The target is a response regulatory domain-containing protein from Acetobacteraceae.

Target sequence: MNDAAAPDAPPATVLVVEDEALVAMLVADALADAGYRPVCTPDGRTGLAASGPGAEVRAAVVDLRLADGLDGRWVVRDLREERPALPVVVVTGFHPEAPQADLRGLGGPTLRLCKPFHGDDLAGVVAAVLDAPATPETPRRRRTDLLRATA

Starting binder sequence: MSVEEFRELLRRVLRRAREGKVVYLFPAPPPPSSFKLGREEDEELERALRKLKEEYGLSDFTVEFFRVIYEQMKKKGQSRLFLEALRSAIQ

Modelled complex:
């Protein structure tokens, strides 16, 4: 059971933006197994349409590399125009130091998951991004705890 | 991925789609007439999808998603793998 609320409410909807259908299916399988309700789309336009009012999308999983070389960071930016604090997990095969893997400036709670990954890793990172405190409200607990512990 | 692992994945996908626990919103591929120039496998796919739609009560969106998977796997030379896994998942 995930560390989200008890399941007497509908499962949390997670948008998946991934143009490779097999990968989308694997991502959806891992999320559904963890108790989320995945909604899979192949591109940002369809994803944006699927996250309108009433869809109650709680988080998104966005592949950085989409069809025809399109950049998933634009999808994250577009999703956050209406939902600046939308939690996002970015899936990427790029090396963390590659320019295409640069996540600075995307806003909101963002975590990275590098390919290849297992379904359990994905579900764990989604749970983490959903539980992350909003950056402006709370200092990062690890830094605060570290300073206190070393004092 | 083995055929058996893919079959088990497909069984979970079908169950969850029927129960509304997963939604796939992939653009529909061209109508079946665009598959007339395809191999015998294209016709096999359509027969399997028709049976799945009836047996699992699948939405048109889910059926369209399976066509997208097939087309993408066909581009990688893996159409037979998909069809065998799909047929086995029906049982």
């Amino acid at each position: 059971m995930n560390d989200a609320a008890a399941p007497d409410a509908p499962p949390a909807t997670v948008l998946v933006v991934e143009d490779e259908a097999l990968v989308a299916m694997l991502v959806a399988d891992a999320l559904a197994d963890a108790g989320y309700r995945p909604v899979c789309t192949p591109d940002g336009r369809t994803g944006l349409a699927a996250s309108g009012p009433g869809a109650e999308v709680r988080a998104a999983v966005v592949d950085l590399r989409l069809a025809d070389g399109l950049d998933g960071r634009w999808v994250v930016r577009d999703l956050r125009e209406e939902r600046p604090a939308l939690p996002v997990v970015v899936v990427t095969g790029f090396h963390p130091e590659a320019p295409q893997a640069d996540l600075r400036g995307l806003g909101g709670p963002t975590l990275r998951l590098c390919k290849p990954f297992h379904g359990d890793d994905l579900a764990g990172v989604v749970a983490a991004v959903l539980d992350a405190p909003a950056t402006p409200e709370t200092p990062r607990r690890r830094r605060t705890d570290l300073l206190r512990a070393t004092a | 991925m083995s055929v058996e692992e893919f079959r088990e994945l497909l069984r979970r996908v079908l169950r969850r789609a029927r129960e509304g626990k997963v939604v796939y919103l992939f653009p529909a591929p061209p109508p079946p007439s665009s598959f007339k120039l395809g191999r015998e496998e294209d016709e096999e796919l359509e027969r399997a999808l028709r049976k799945l739609k009836e047996e699992y009560g699948l939405s048109d969106f889910t059926v369209e998603f399976f066509r997208v998977i097939y087309e993408q796997m066909k581009k990688k030379g893996q159409s037979r793998l998909f069809l065998e896994a799909l047929r086995s998942a029906i049982q």

All structures and binding changes described here were computed, and none was confirmed by experiment.

The first design made the binder mutations V23L and F65K, and the predicted loss was large. V23 had formed backbone hydrogen bonds from a loop to target P38 and C40, while F65, on helix 3, lay against target A21 and M25. The mutant could not be placed reliably. A charged lysine probably suited that nonpolar patch poorly, though either mutation could have contributed.

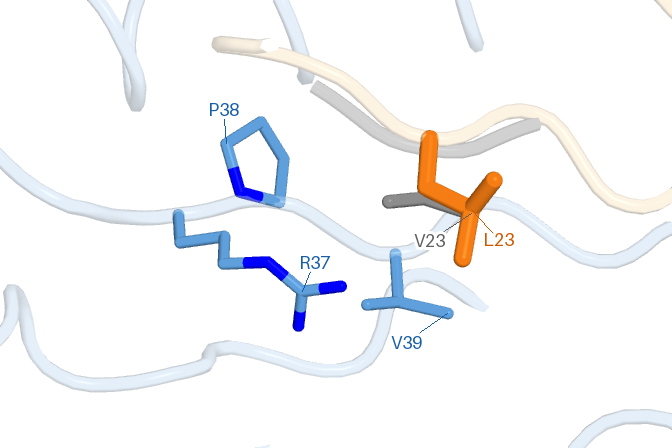
V23L near target R37, P38 and V39, with the old side chain in gray, the new one in orange and target residues in blue. In every panel, a dashed line is a polar contact in that particular model; only those that persist from model to model count as bonds in the text.

Pairing V22P with F26Y was predicted to be very harmful. In the parent sequence, loop residue V22 touched target P38, and F26 nestled among target A21, A24, C40, T41 and P42. No convincing complex emerged. Proline restricts the backbone and may have distorted the loop where it paired with the target's strand.

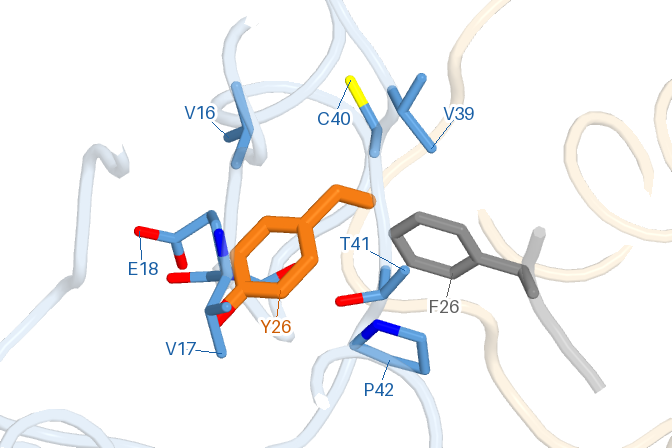
F26Y overlaid on the parent's pose, near target E18, C40, T41 and P42.

With F65Y alone, the modelled interface deteriorated sharply. The phenylalanine had rested on target A21 and M25, and adding a hydroxyl left the binder without a dependable position. This suggests that the site had little tolerance for extra polarity or length.

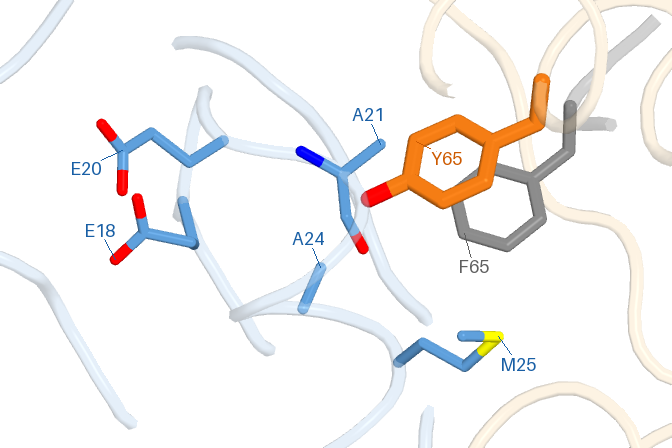
F65Y overlaid on the parent's pose, beside target A21, A24 and M25.

R16H and Q72H together brought a large predicted loss. On helix 1, R16 had formed salt bridges with target D29 and D33; histidine hydrogen-bonded to D29 and still touched target A32, but made no salt bridge. On helix 3, Q72 had hydrogen-bonded to the backbone of target D19 and A21, whereas H72 found no lasting partner. Histidine, mostly neutral, seemed a poor substitute for these flexible polar side chains.

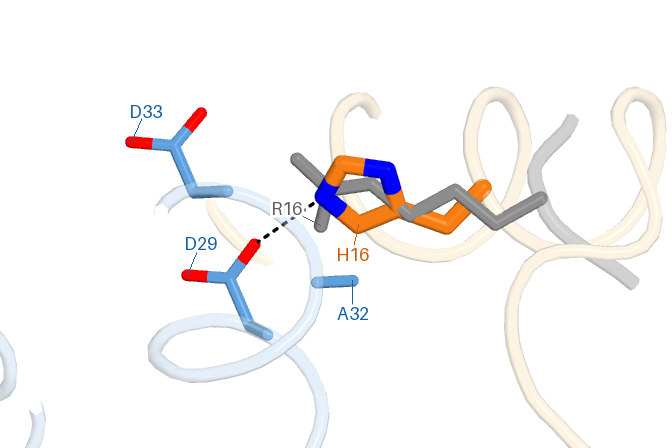
R16H with target D29, A32 and D33.

The next design combined L10R and F26L and was predicted to be very harmful. L10, on helix 1, had touched target M25, and the F26 ring had spanned the target's helix and strand. The mutant's placement was too uncertain to interpret, but a charge beside methionine and the removal of a broad ring were both plausible costs.

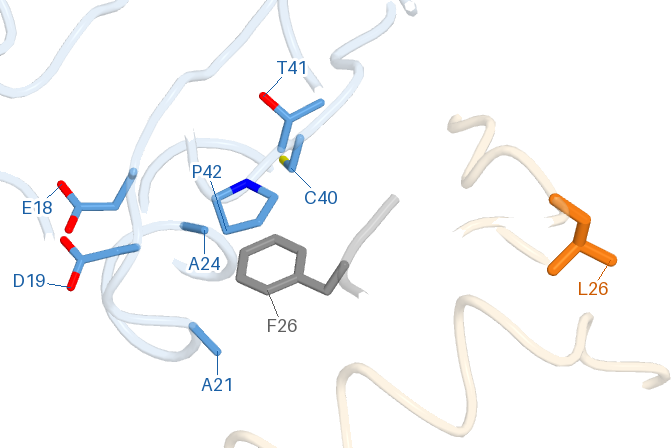
F26L superimposed on the parent's pose, among target A21, A24, C40, T41 and P42.

F65Y returned alongside I69F, and the modelled interface deteriorated. Both helix 3 positions still met target A21 and M25, and F69 also reached target L22. Around them, binder Y24 and F66 gained contact with M25 while F6 and L10 lost it, and F26 left A21. The loss was milder than with F65Y alone, perhaps because this rearrangement partly accommodated the tyrosine.

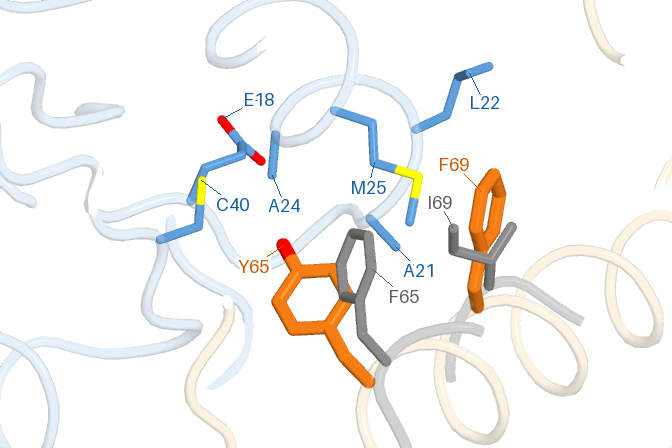
I69F and F65Y with target A21, L22, A24 and M25.

On its own, the loop mutation Y24I was predicted to be harmful. Tyrosine had leaned on target A28 and C40, whereas isoleucine only grazed C40. A shorter, branched side chain apparently could not cover this surface as a flat ring did.

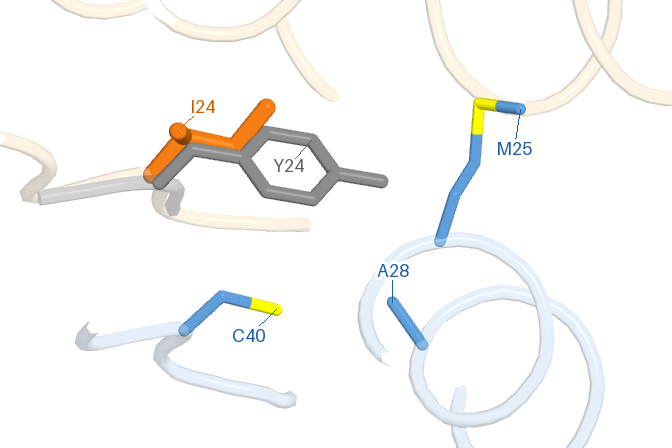
Y24I beside target M25, A28 and C40.

Introducing L9V with L25A gave a predicted loss. On helix 1, V9 retained target L26 and D29 but no longer reached M25. In the loop, A25 kept the backbone hydrogen bonding to target C40 but gave up contact with V39 and T41. Binder Y24 also slipped off target A28. Thinner packing was a likely cause, though neither mutation was tested separately.

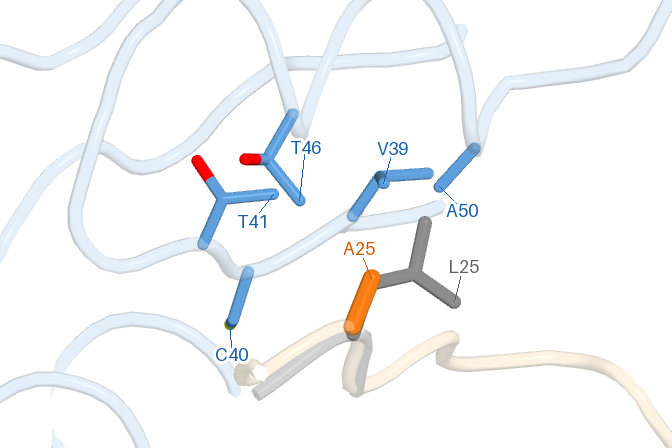
L25A near target V39, C40 and T41.

With L25K, the modelled interface improved, and this design became the parent sequence. Lysine preserved the backbone pairing with target C40 while losing leucine's packing against target V39 and T41, so the contacts did not explain the gain. One possibility is that a partly exposed position facing an acidic protein preferred a positive side chain.

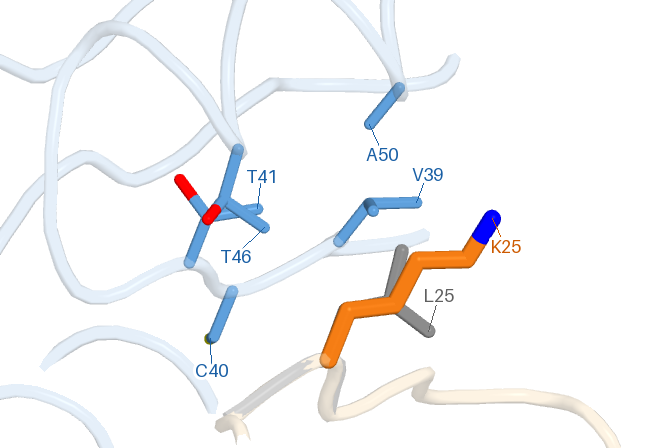
L25K near target V39, C40 and T41.

On that background, F6L and F65N were predicted to be very harmful. F6, on helix 1, had covered target L22 and M25, but leucine only brushed L22. N65 made no persistent contact where phenylalanine had met target A21 and M25. Stripping both rings from this hydrophobic patch probably outweighed the contacts gained elsewhere.

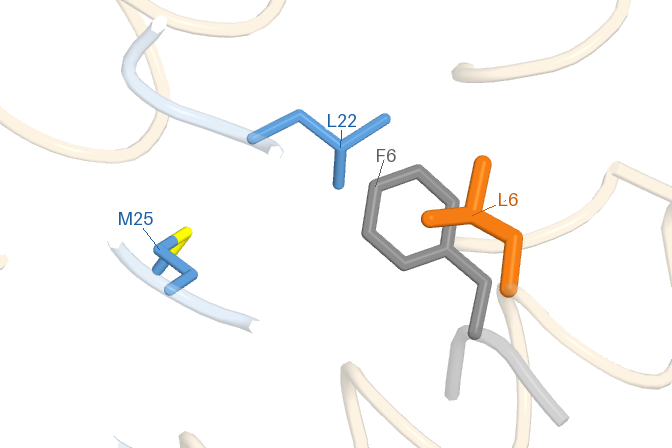
F6L with target L22 and M25.

V68I, on helix 3, produced a large predicted loss. Valine and isoleucine both made only glancing contact with target A21, which left the result unexplained. The extra methyl group may have disturbed the binder's own packing.

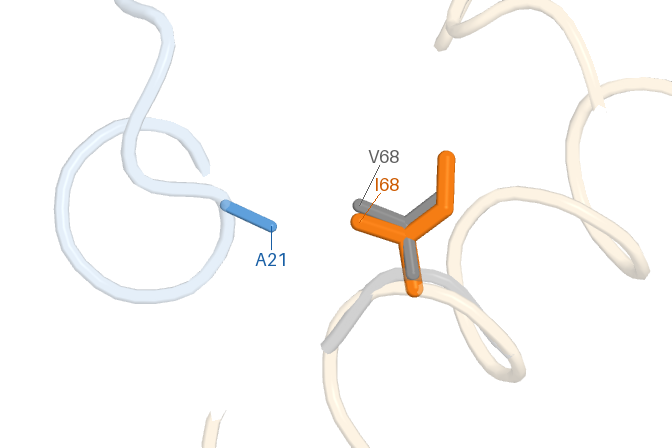
V68I next to target A21.

When L9E was combined with I69F, the modelled interface deteriorated badly. L9 had lain across target M25, L26 and D29, and I69 against target A21 and M25. The mutant had no well-defined binding mode. Glutamate could have been repelled by D29, and the bulkier ring at position 69 may have added strain.

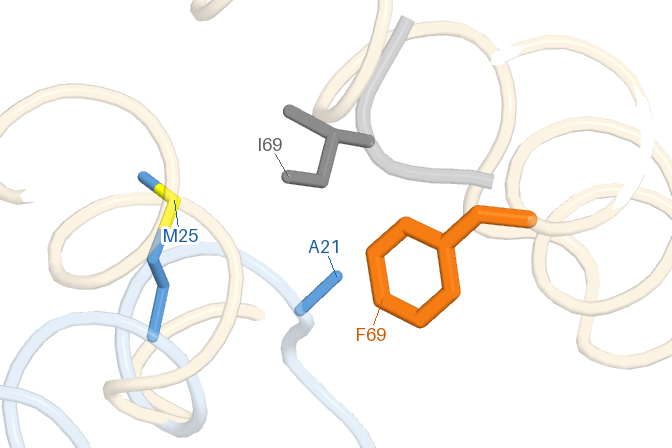
I69F overlaid on the parent's pose, beside target A21 and M25.

F26Y with I69L yielded a predicted gain, and both joined L25K in the parent sequence. Y26 stayed against target C40, T41 and P42, exchanging its contacts with target A21 and A24 for hydrogen bonds to the backbone of target E18 and T41. L69 held target A21 and M25 and added L22. Either change could have helped. The result also suggested that proline had been the problem when F26Y was paired with V22P, although the background differed.

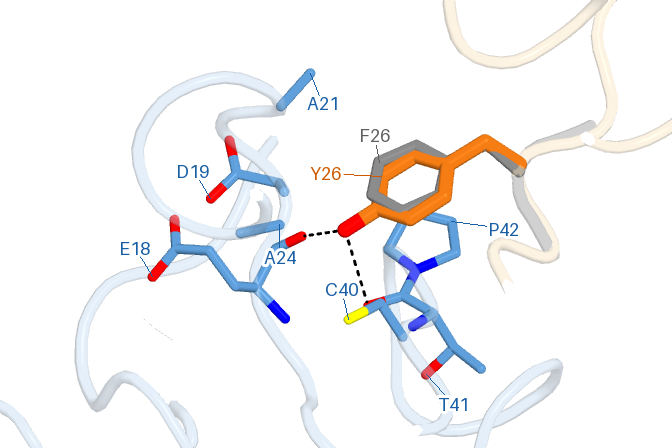
F26Y among target E18, A21, A24, C40, T41 and P42.

The combination of L10I and Y24F was predicted to be helpful, and both were carried forward. I10 only skimmed target M25, where leucine had packed, and F24 kept target C40 but not A28. These reduced contacts offered no clear reason for the gain. Since Y24I had also lost A28, keeping a ring against C40 may have mattered more than reaching that alanine.

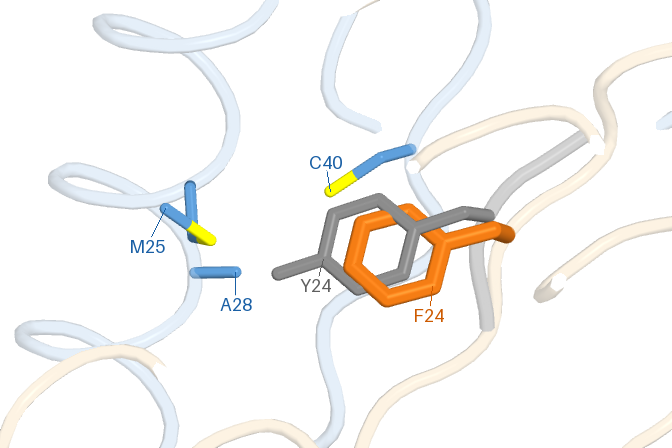
Y24F beside target M25, A28 and C40.

Next came V22K and Y26N, with a large predicted loss. The parent's V22 had touched target P38, and its Y26 had covered target C40, T41 and P42. No trustworthy arrangement was found for the mutant. As with F26L, removing the ring at position 26 was a plausible cause, but again a second mutation clouded the comparison.

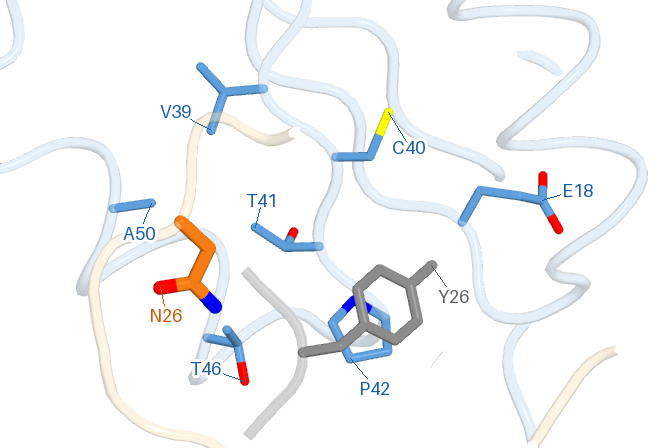
Y26N superimposed on the parent's pose, near target E18, C40, T41 and P42.

A design carrying V23T and L69E was predicted to be very harmful. T23 reproduced valine's backbone bonds to target P38 and C40 and its contact with V39. E69 still met target A21, L22 and M25, even adding a hydrogen bond to the L22 backbone, while binder F6 lost M25. With so much contact preserved, the cost may have come from burying polar groups, especially the charged glutamate.

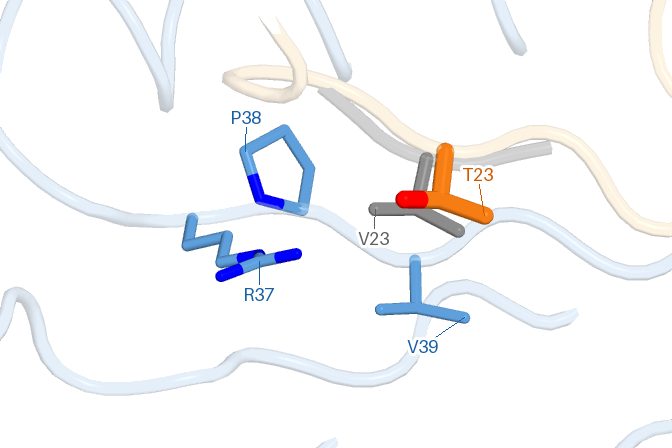
V23T with target R37, P38 and V39.

Together, F6W and K76G were predicted to be harmless but brought no clear gain, so the parent sequence stayed as it was. Tryptophan covered target L22 and M25 as phenylalanine had, and glycine removed a salt bridge between helix 3 and target E20. That bridge may have been dispensable, or the two mutations may have offset each other.

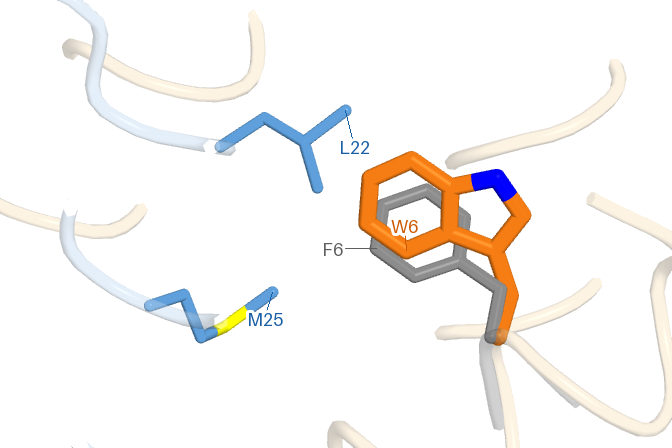
F6W with target L22 and M25.

With L69W, the modelled interface deteriorated. Tryptophan touched target A21, L22 and M25 just as leucine had, but binder F6 lost its contact with M25. The same had happened in the design with F65Y and I69F, suggesting that a large ring here crowded its neighbours.

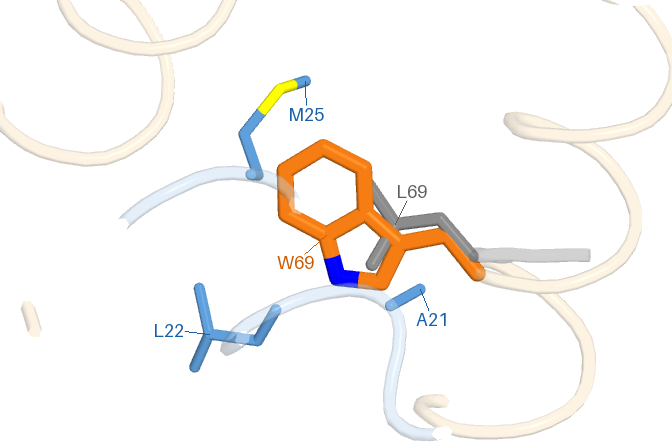
L69W against target A21, L22 and M25.

The best design carried L10I, Y24F, L25K, F26Y and I69L. Its interface was modelled with confidence, and its predicted gain over the start was large.

Final binder sequence: MSVEEFRELIRRVLRRAREGKVVFKYPAPPPPSSFKLGREEDEELERALRKLKEEYGLSDFTVEFFRVLYEQMKKKGQSRLFLEALRSAIQ

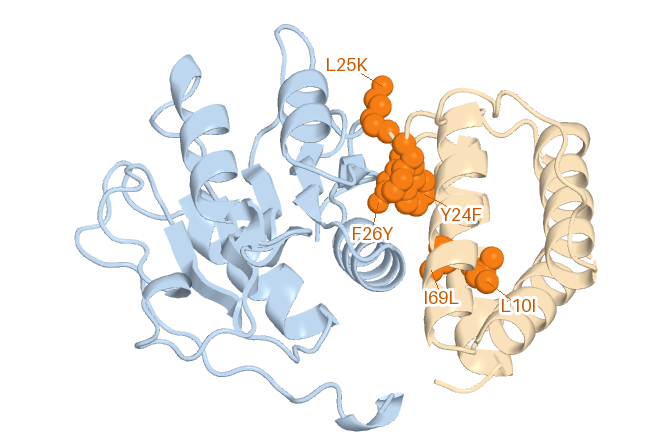
The final complex, with the target in pale blue, the binder in pale orange and side chains that differ from the start as orange spheres.

For this target, the predictions favored a closely fitted nonpolar cover over its A21, L22 and M25. On the binder, that meant an aromatic residue at position 6, leucine at 9 and 69, and phenylalanine at 65, where even an added hydroxyl was costly. Designs that put charge into this patch, a large ring at 69 or isoleucine at 68 all fared worse.

Along the target's P38 to P42, the predictions favored a binder loop paired through the backbone at positions 23 and 25, with valine retained at 22 and 23, lysine at 25, and aromatic rings at 24 and 26. In the final model, K25 did lie against target V39 and T41, and Y26 kept its packing without its earlier hydrogen bonds, so the ring looked like its more dependable feature. Every design that removed either ring showed a predicted loss.

At the polar edges, the best model kept binder R12 and R16 against the acidic patch of target D29 and D33, and Q72 against the backbone of target D19 and A21. Replacing R16 and Q72 together with histidine was strongly disfavored, whereas the salt bridge from K76 to target E20 appeared easier to give up.